Designing a minibinder against ribosomal protein mL53

The target is the large ribosomal subunit protein mL53 from Gigaspora, or possibly one domain of it: MLKYINQVDIKFAPFSKASKSSRLFLNRIMTDKARLANPNAIINTVILSDVKKDPRINITYSDGKKIHIRAGDKTIEHVLTIVNKHLRKLQDDEDFAT

The starting design was a 70-residue minibinder: SKEKELEKIFDEVYEISLKFLKKTGDKKLEKRFLRNFPSVKNKIMKYLLSQNGIPFTKEGVLVLMVDQFQ

The site combined the target's loop around P14 and F15, a helical face bearing R23, L26 and N27, the stretch from M30 to R35, and a strand and loop from T45 to V51. The binder met it with its first and third helices, the loop before helix 3, and its last residue. Every structure and outcome here came from computational prediction, and no binding was measured. A script chose the changes, and each mutant was built on and compared with the best design so far, the incumbent. Changes always refer to binder residues.

1. With S17K+K23R+E59R, the modelled interface deteriorated. In the starting design, binder S17 lay against target F15, binder K23 hydrogen-bonded to the backbone of target S49, and binder E59 rested on target T45 and I47. The mutant could not be placed reliably. Long, positive side chains may have suited these largely uncharged surfaces poorly, but no single change could be blamed.

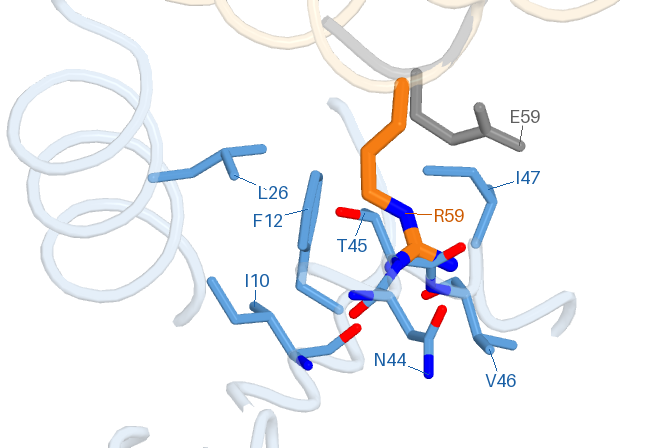
E59R near target F12, L26, T45 and I47, with the mutant laid onto the earlier design's pose, the old side chain gray, the new one orange and the target's residues blue. Throughout, dashed lines are the polar contacts of just the one model drawn; the text follows the consensus of the predictions, so the two can differ.

2. S17N+L21F+E59K also made the modelled interface deteriorate. Binder S17 and L21, a turn apart on helix 1, had both touched target F15, and both became larger, while position 59 switched from negative to positive. Crowding around the F15 ring is one possible cause, although the prediction gave no trustworthy pose in which to check it.

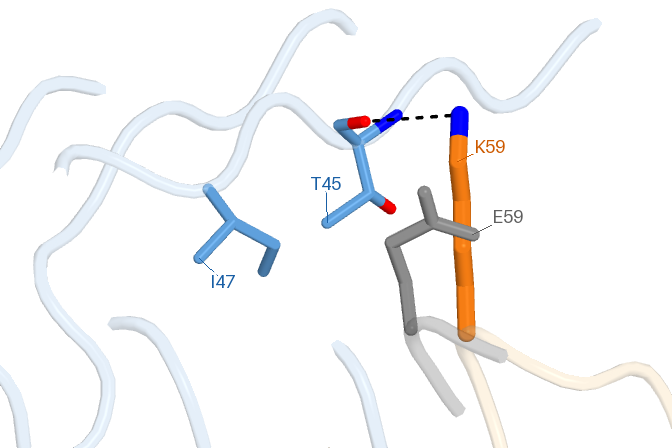
E59K with target T45 and I47.

3. The single change L29Y led the modelled interface to deteriorate. Binder L29, on helix 2, had only grazed target F15, yet with tyrosine there the binder's placement became uncertain. So marginal a contact does not explain the result; the larger ring may have disturbed the binder's own packing.

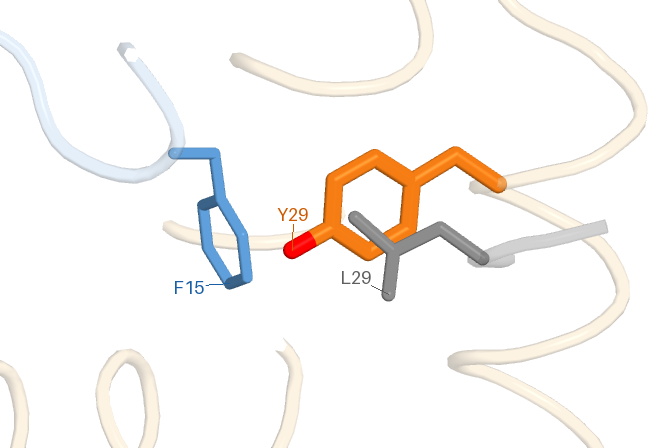
L29Y with target F15.

4. I54L left the modelled interface essentially unchanged. The binder's loop isoleucine had leaned on target D32, whereas leucine brushed lightly against target M30, D32 and R35. The two side chains are equally large and similarly hydrophobic, differing in where they branch, which may be why the swap mattered little. The incumbent kept its isoleucine.

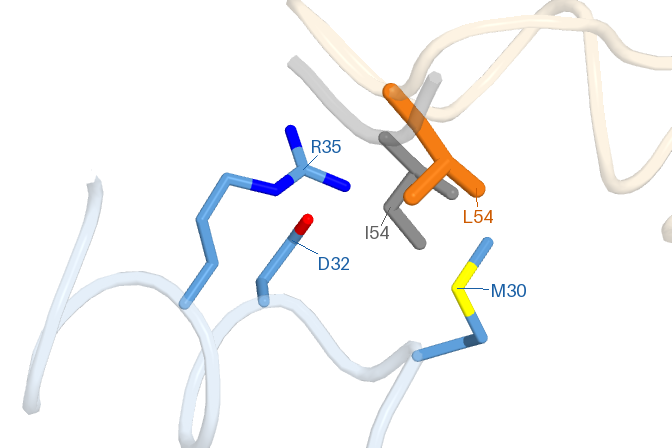
I54L with target M30, D32 and R35.

5. Under S17I+L62S+V63H, the modelled interface deteriorated. On binder helix 3, L62 had covered target P14 and I47, and V63 had sat against target F12, R23 and L26. The mutant made both positions more polar and put a branched side chain where S17 had met target F15. No dependable pose emerged. Lost hydrophobic contact and crowding are both plausible, and could not be separated.

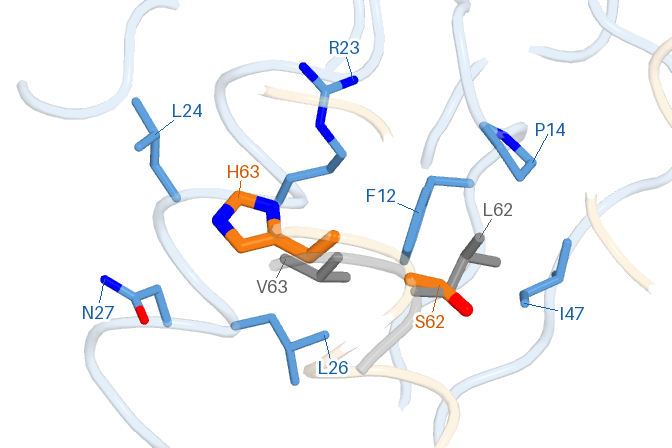
V63H and L62S with target F12, P14, R23, L26, N27 and I47.

6. V63A improved the modelled interface. Where valine had touched target F12, R23 and L26, alanine kept only R23. The gains came in the binder's loop: the backbone of N52 formed a hydrogen bond to target D32, and I54 settled against target M30 and T31. A smaller side chain perhaps let helix 3 and the loop seat more comfortably, and alanine also favors a helix more than valine does. This mutant became the incumbent.

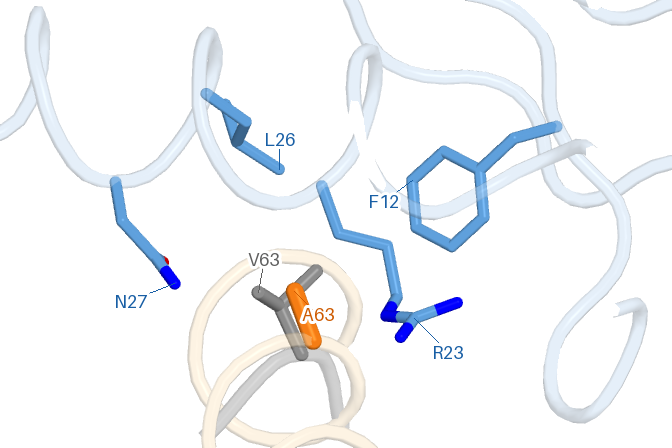
V63A with target F12, R23, L26 and N27.

7. The modelled interface deteriorated with L21N+G53A+L64M. Binder N21 lost the hold that leucine had on target F15, and M64 only skimmed target N27 and M30, where leucine had rested on N27. Binder K23 also lost its hydrogen bond to the target's S49 backbone. There were gains: binder A53 touched target D32 and L36 and made a backbone hydrogen bond to D32, while binder F20 and F33 reached target F15. These apparently did not offset the losses.

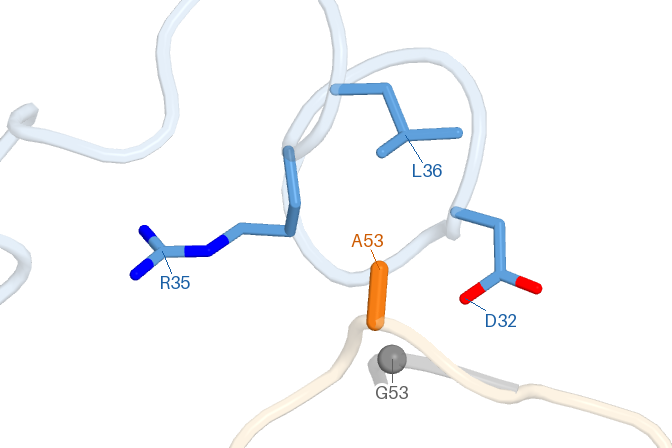
G53A with target D32, R35 and L36.

8. Trimming helix 3 with V66A caused the modelled interface to deteriorate. Valine had bridged target P14, F15 and R23, but alanine no longer reached R23. Binder F20 picked up target A13 and F15 while letting go of I47, and binder F69 also met F15. The same swap that had helped at position 63 thus seemed to remove useful bulk one turn along.

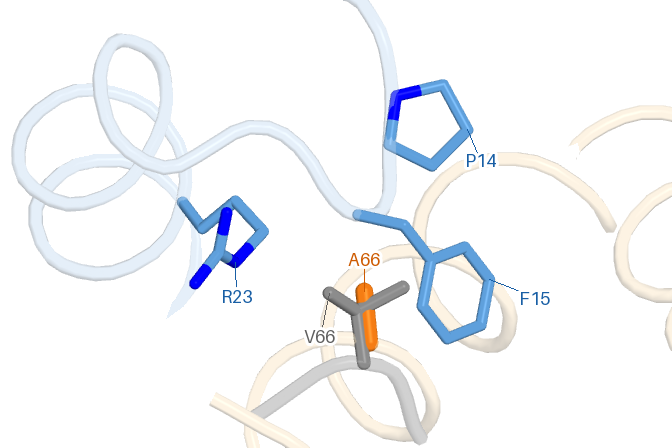
V66A with target P14, F15 and R23.

9. After E59D, the modelled interface deteriorated sharply. Binder E59 had lain across target T45 and I47, and with aspartate the binder had no well-defined placement. Aspartate keeps the charge but holds it closer to the backbone and is less favorable in a helix. Either might have mattered, though the contacts do not account for so large an effect.

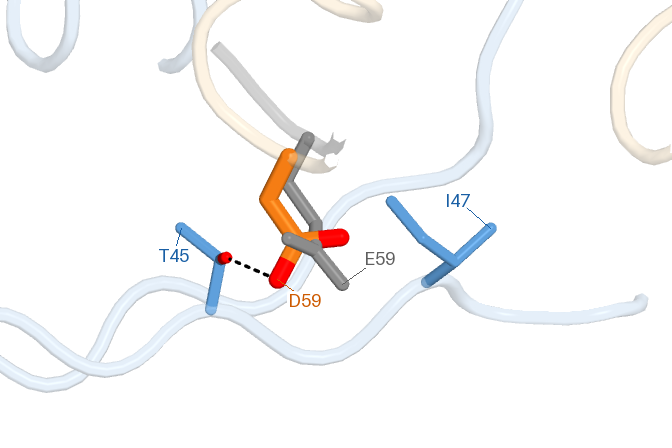
E59D with target T45 and I47.

10. N52G+G53S+E59D made the modelled interface deteriorate. Binder G52 lost the backbone hydrogen bond to target D32, possibly because glycine loosened the loop, and S53 stayed at the fringe of target D32 and R35. Binder K23's bond to the target's S49 backbone disappeared too. Here D59 did contact target T45 and I47, so a simple lack of reach is unlikely to explain the previous mutant.

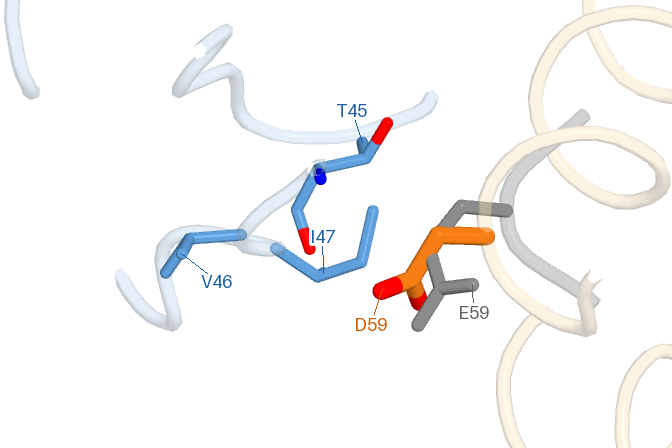
E59D with target T45, V46 and I47.

11. When F20Y added a hydroxyl to helix 1, the modelled interface deteriorated. Phenylalanine had nestled among target P14, I47, L48, S49 and V51. Tyrosine kept P14, S49 and V51 and hydrogen-bonded to the L48 backbone, but gave up its packing against I47 and L48. The new bond probably did not repay the cost of fitting a polar group into this largely nonpolar spot.

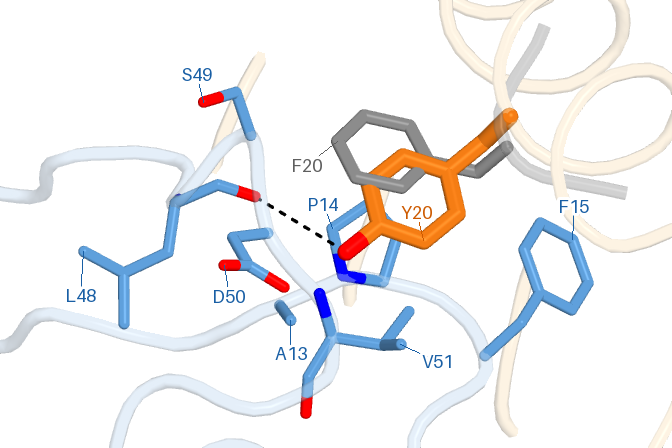
F20Y with target P14, L48, S49 and V51.

12. L21W+G53Y+L62Y brought a steep deterioration in the modelled interface. Large aromatics replaced binder L21 beside target F15, binder G53 near target D32 and R35, and binder L62 against target P14 and I47. The prediction could not settle on a pose. Too much bulk is a reasonable guess, though which position suffered is unknown.

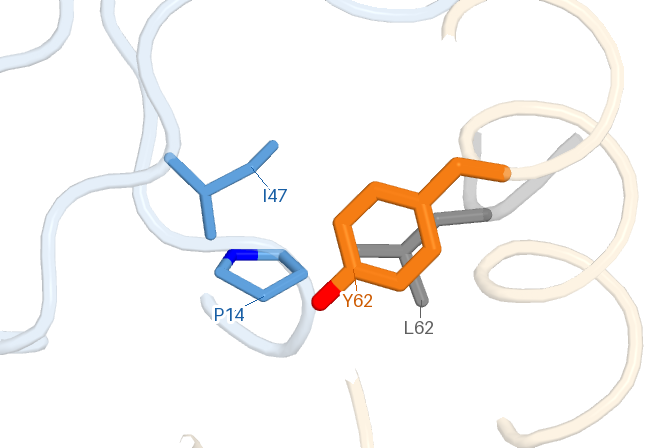
L62Y with target P14 and I47.

13. With L62M, the modelled interface deteriorated. Methionine touched target P14 and I47, just as leucine had, and binder M65 gained contact with target F15. However, binder F20 came away from target I47. Leucine's branched shape may have supported the packing around F20 better than the more flexible methionine.

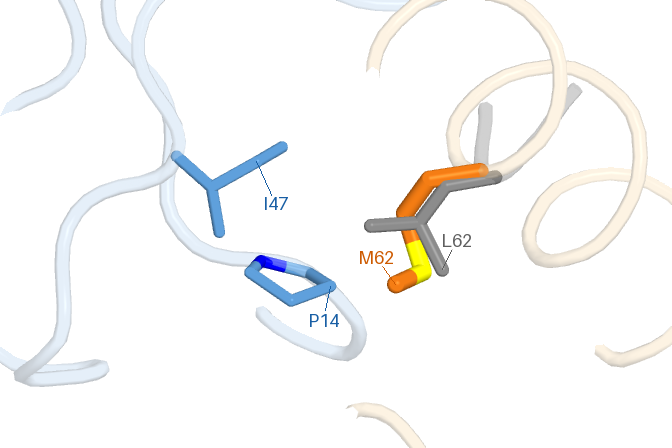
L62M with target P14 and I47.

14. L21M likewise saw the modelled interface deteriorate. Methionine preserved the contact with target F15, and binder I54 gained one with target D32, but binder F20 again lost target I47. That loss had also accompanied V66A and L62M, suggesting that the seating of F20 was sensitive to the hydrophobic side chains around it.

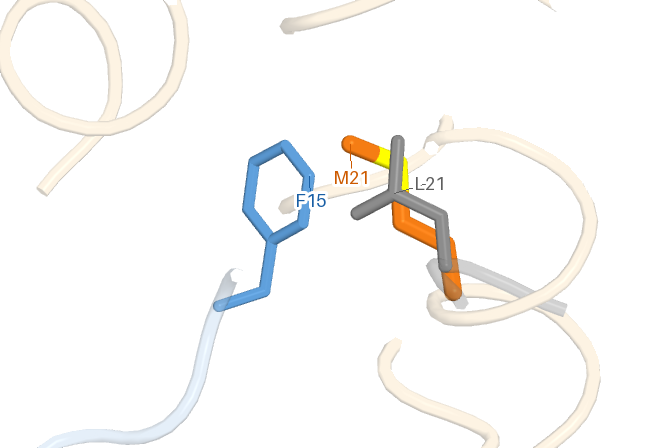
L21M with target F15.

15. K23Q improved the modelled interface by a wide margin. Lysine had hydrogen-bonded to the backbone of target S49; glutamine bonded to the backbone of V51 instead and lay against D50 and V51. Binder F20 added target A13 and D50, and binder I54 met target D32, although the salt bridge between binder D67 and target R23 was lost. The shorter, neutral side chain, whose amide can both donate and accept hydrogen bonds, seems to have fitted this target loop more snugly. The mutant took over as incumbent.

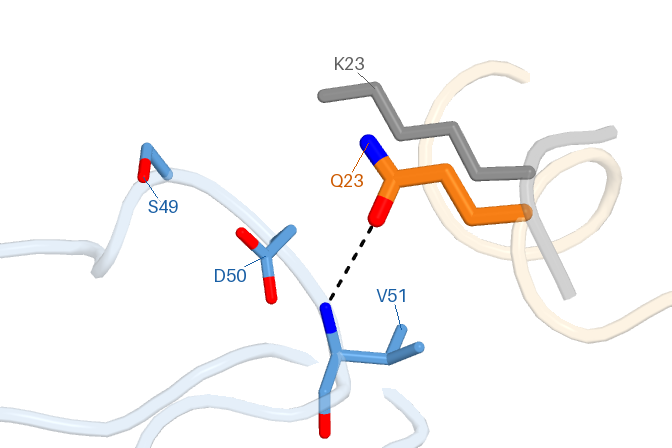
K23Q with target S49, D50 and V51.

16. With R35E+E59G+G60H, the modelled interface improved. Binder H60 rested against target N27 and M30, where glycine had only hovered near L26 and N27. Binder G59 kept just faint contact with target F12, L26, T45 and I47, and binder position 35 had no consistent partner before or after. Binder Q51 gained a hydrogen bond to the target's D32 backbone and binder I54 reached target R35, while binder Q70 lost a hydrogen bond to target R23. Moving bulk from position 59 to 60 may have suited the surface, but no change was tested alone. All three were carried forward.

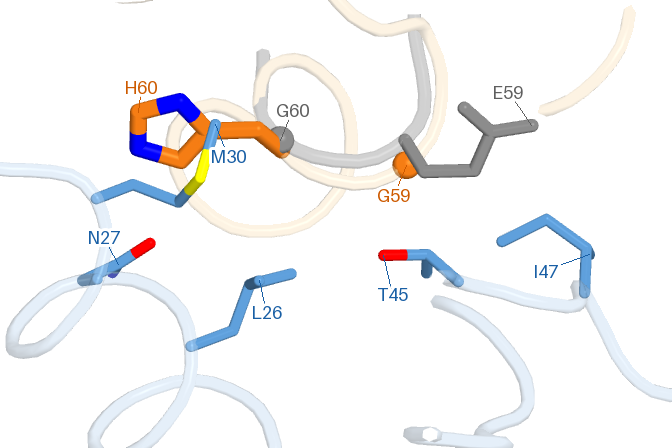
E59G and G60H with target L26, N27, M30, T45 and I47.

The best design overall was this last incumbent, K23Q+R35E+E59G+G60H+V63A, whose modelled interface was confidently predicted and greatly improved over the start: SKEKELEKIFDEVYEISLKFLKQTGDKKLEKRFLENFPSVKNKIMKYLLSQNGIPFTKGHVLALMVDQFQ

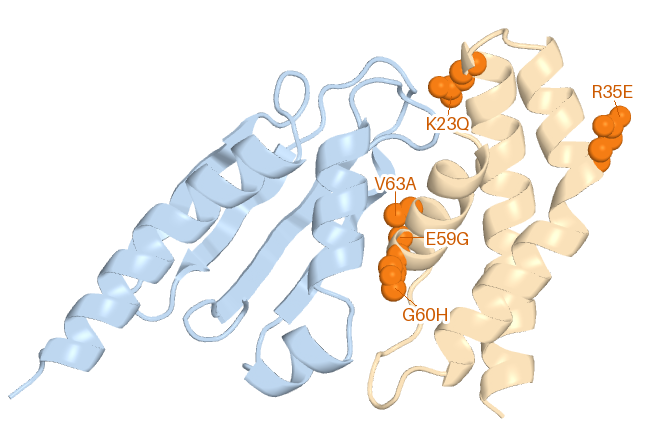
The whole final complex, with the target pale blue, the binder pale orange and the side chains that differ from the start as orange spheres.

For this target, the predictions favor a closely fitted hydrophobic cluster around its P14, F15 and I47. On the binder, that means phenylalanine at 20, leucine at 21 and 62, and valine at 66, with S17 and Q70 also meeting target F15. They favor glutamine at binder position 23, bonding to the target's V51 backbone, and a small alanine at 63, facing target R23. Toward target N27 through R35, the best model used binder H60, L64, I54 and P55 for packing, and Q51 and N52 for hydrogen bonds to target D32. The evidence for G59 and H60 applies only in combination, together with binder E35.

The predictions argue against tyrosine at binder position 20 or 29, methionine at 21 or 62, alanine at 66 and aspartate at 59. Mutants with a positive charge at 59 or several new aromatics also fared poorly, though only as combinations. An added hydrogen bond did not guarantee a better model, and the favored designs kept binder F20 seated against target I47.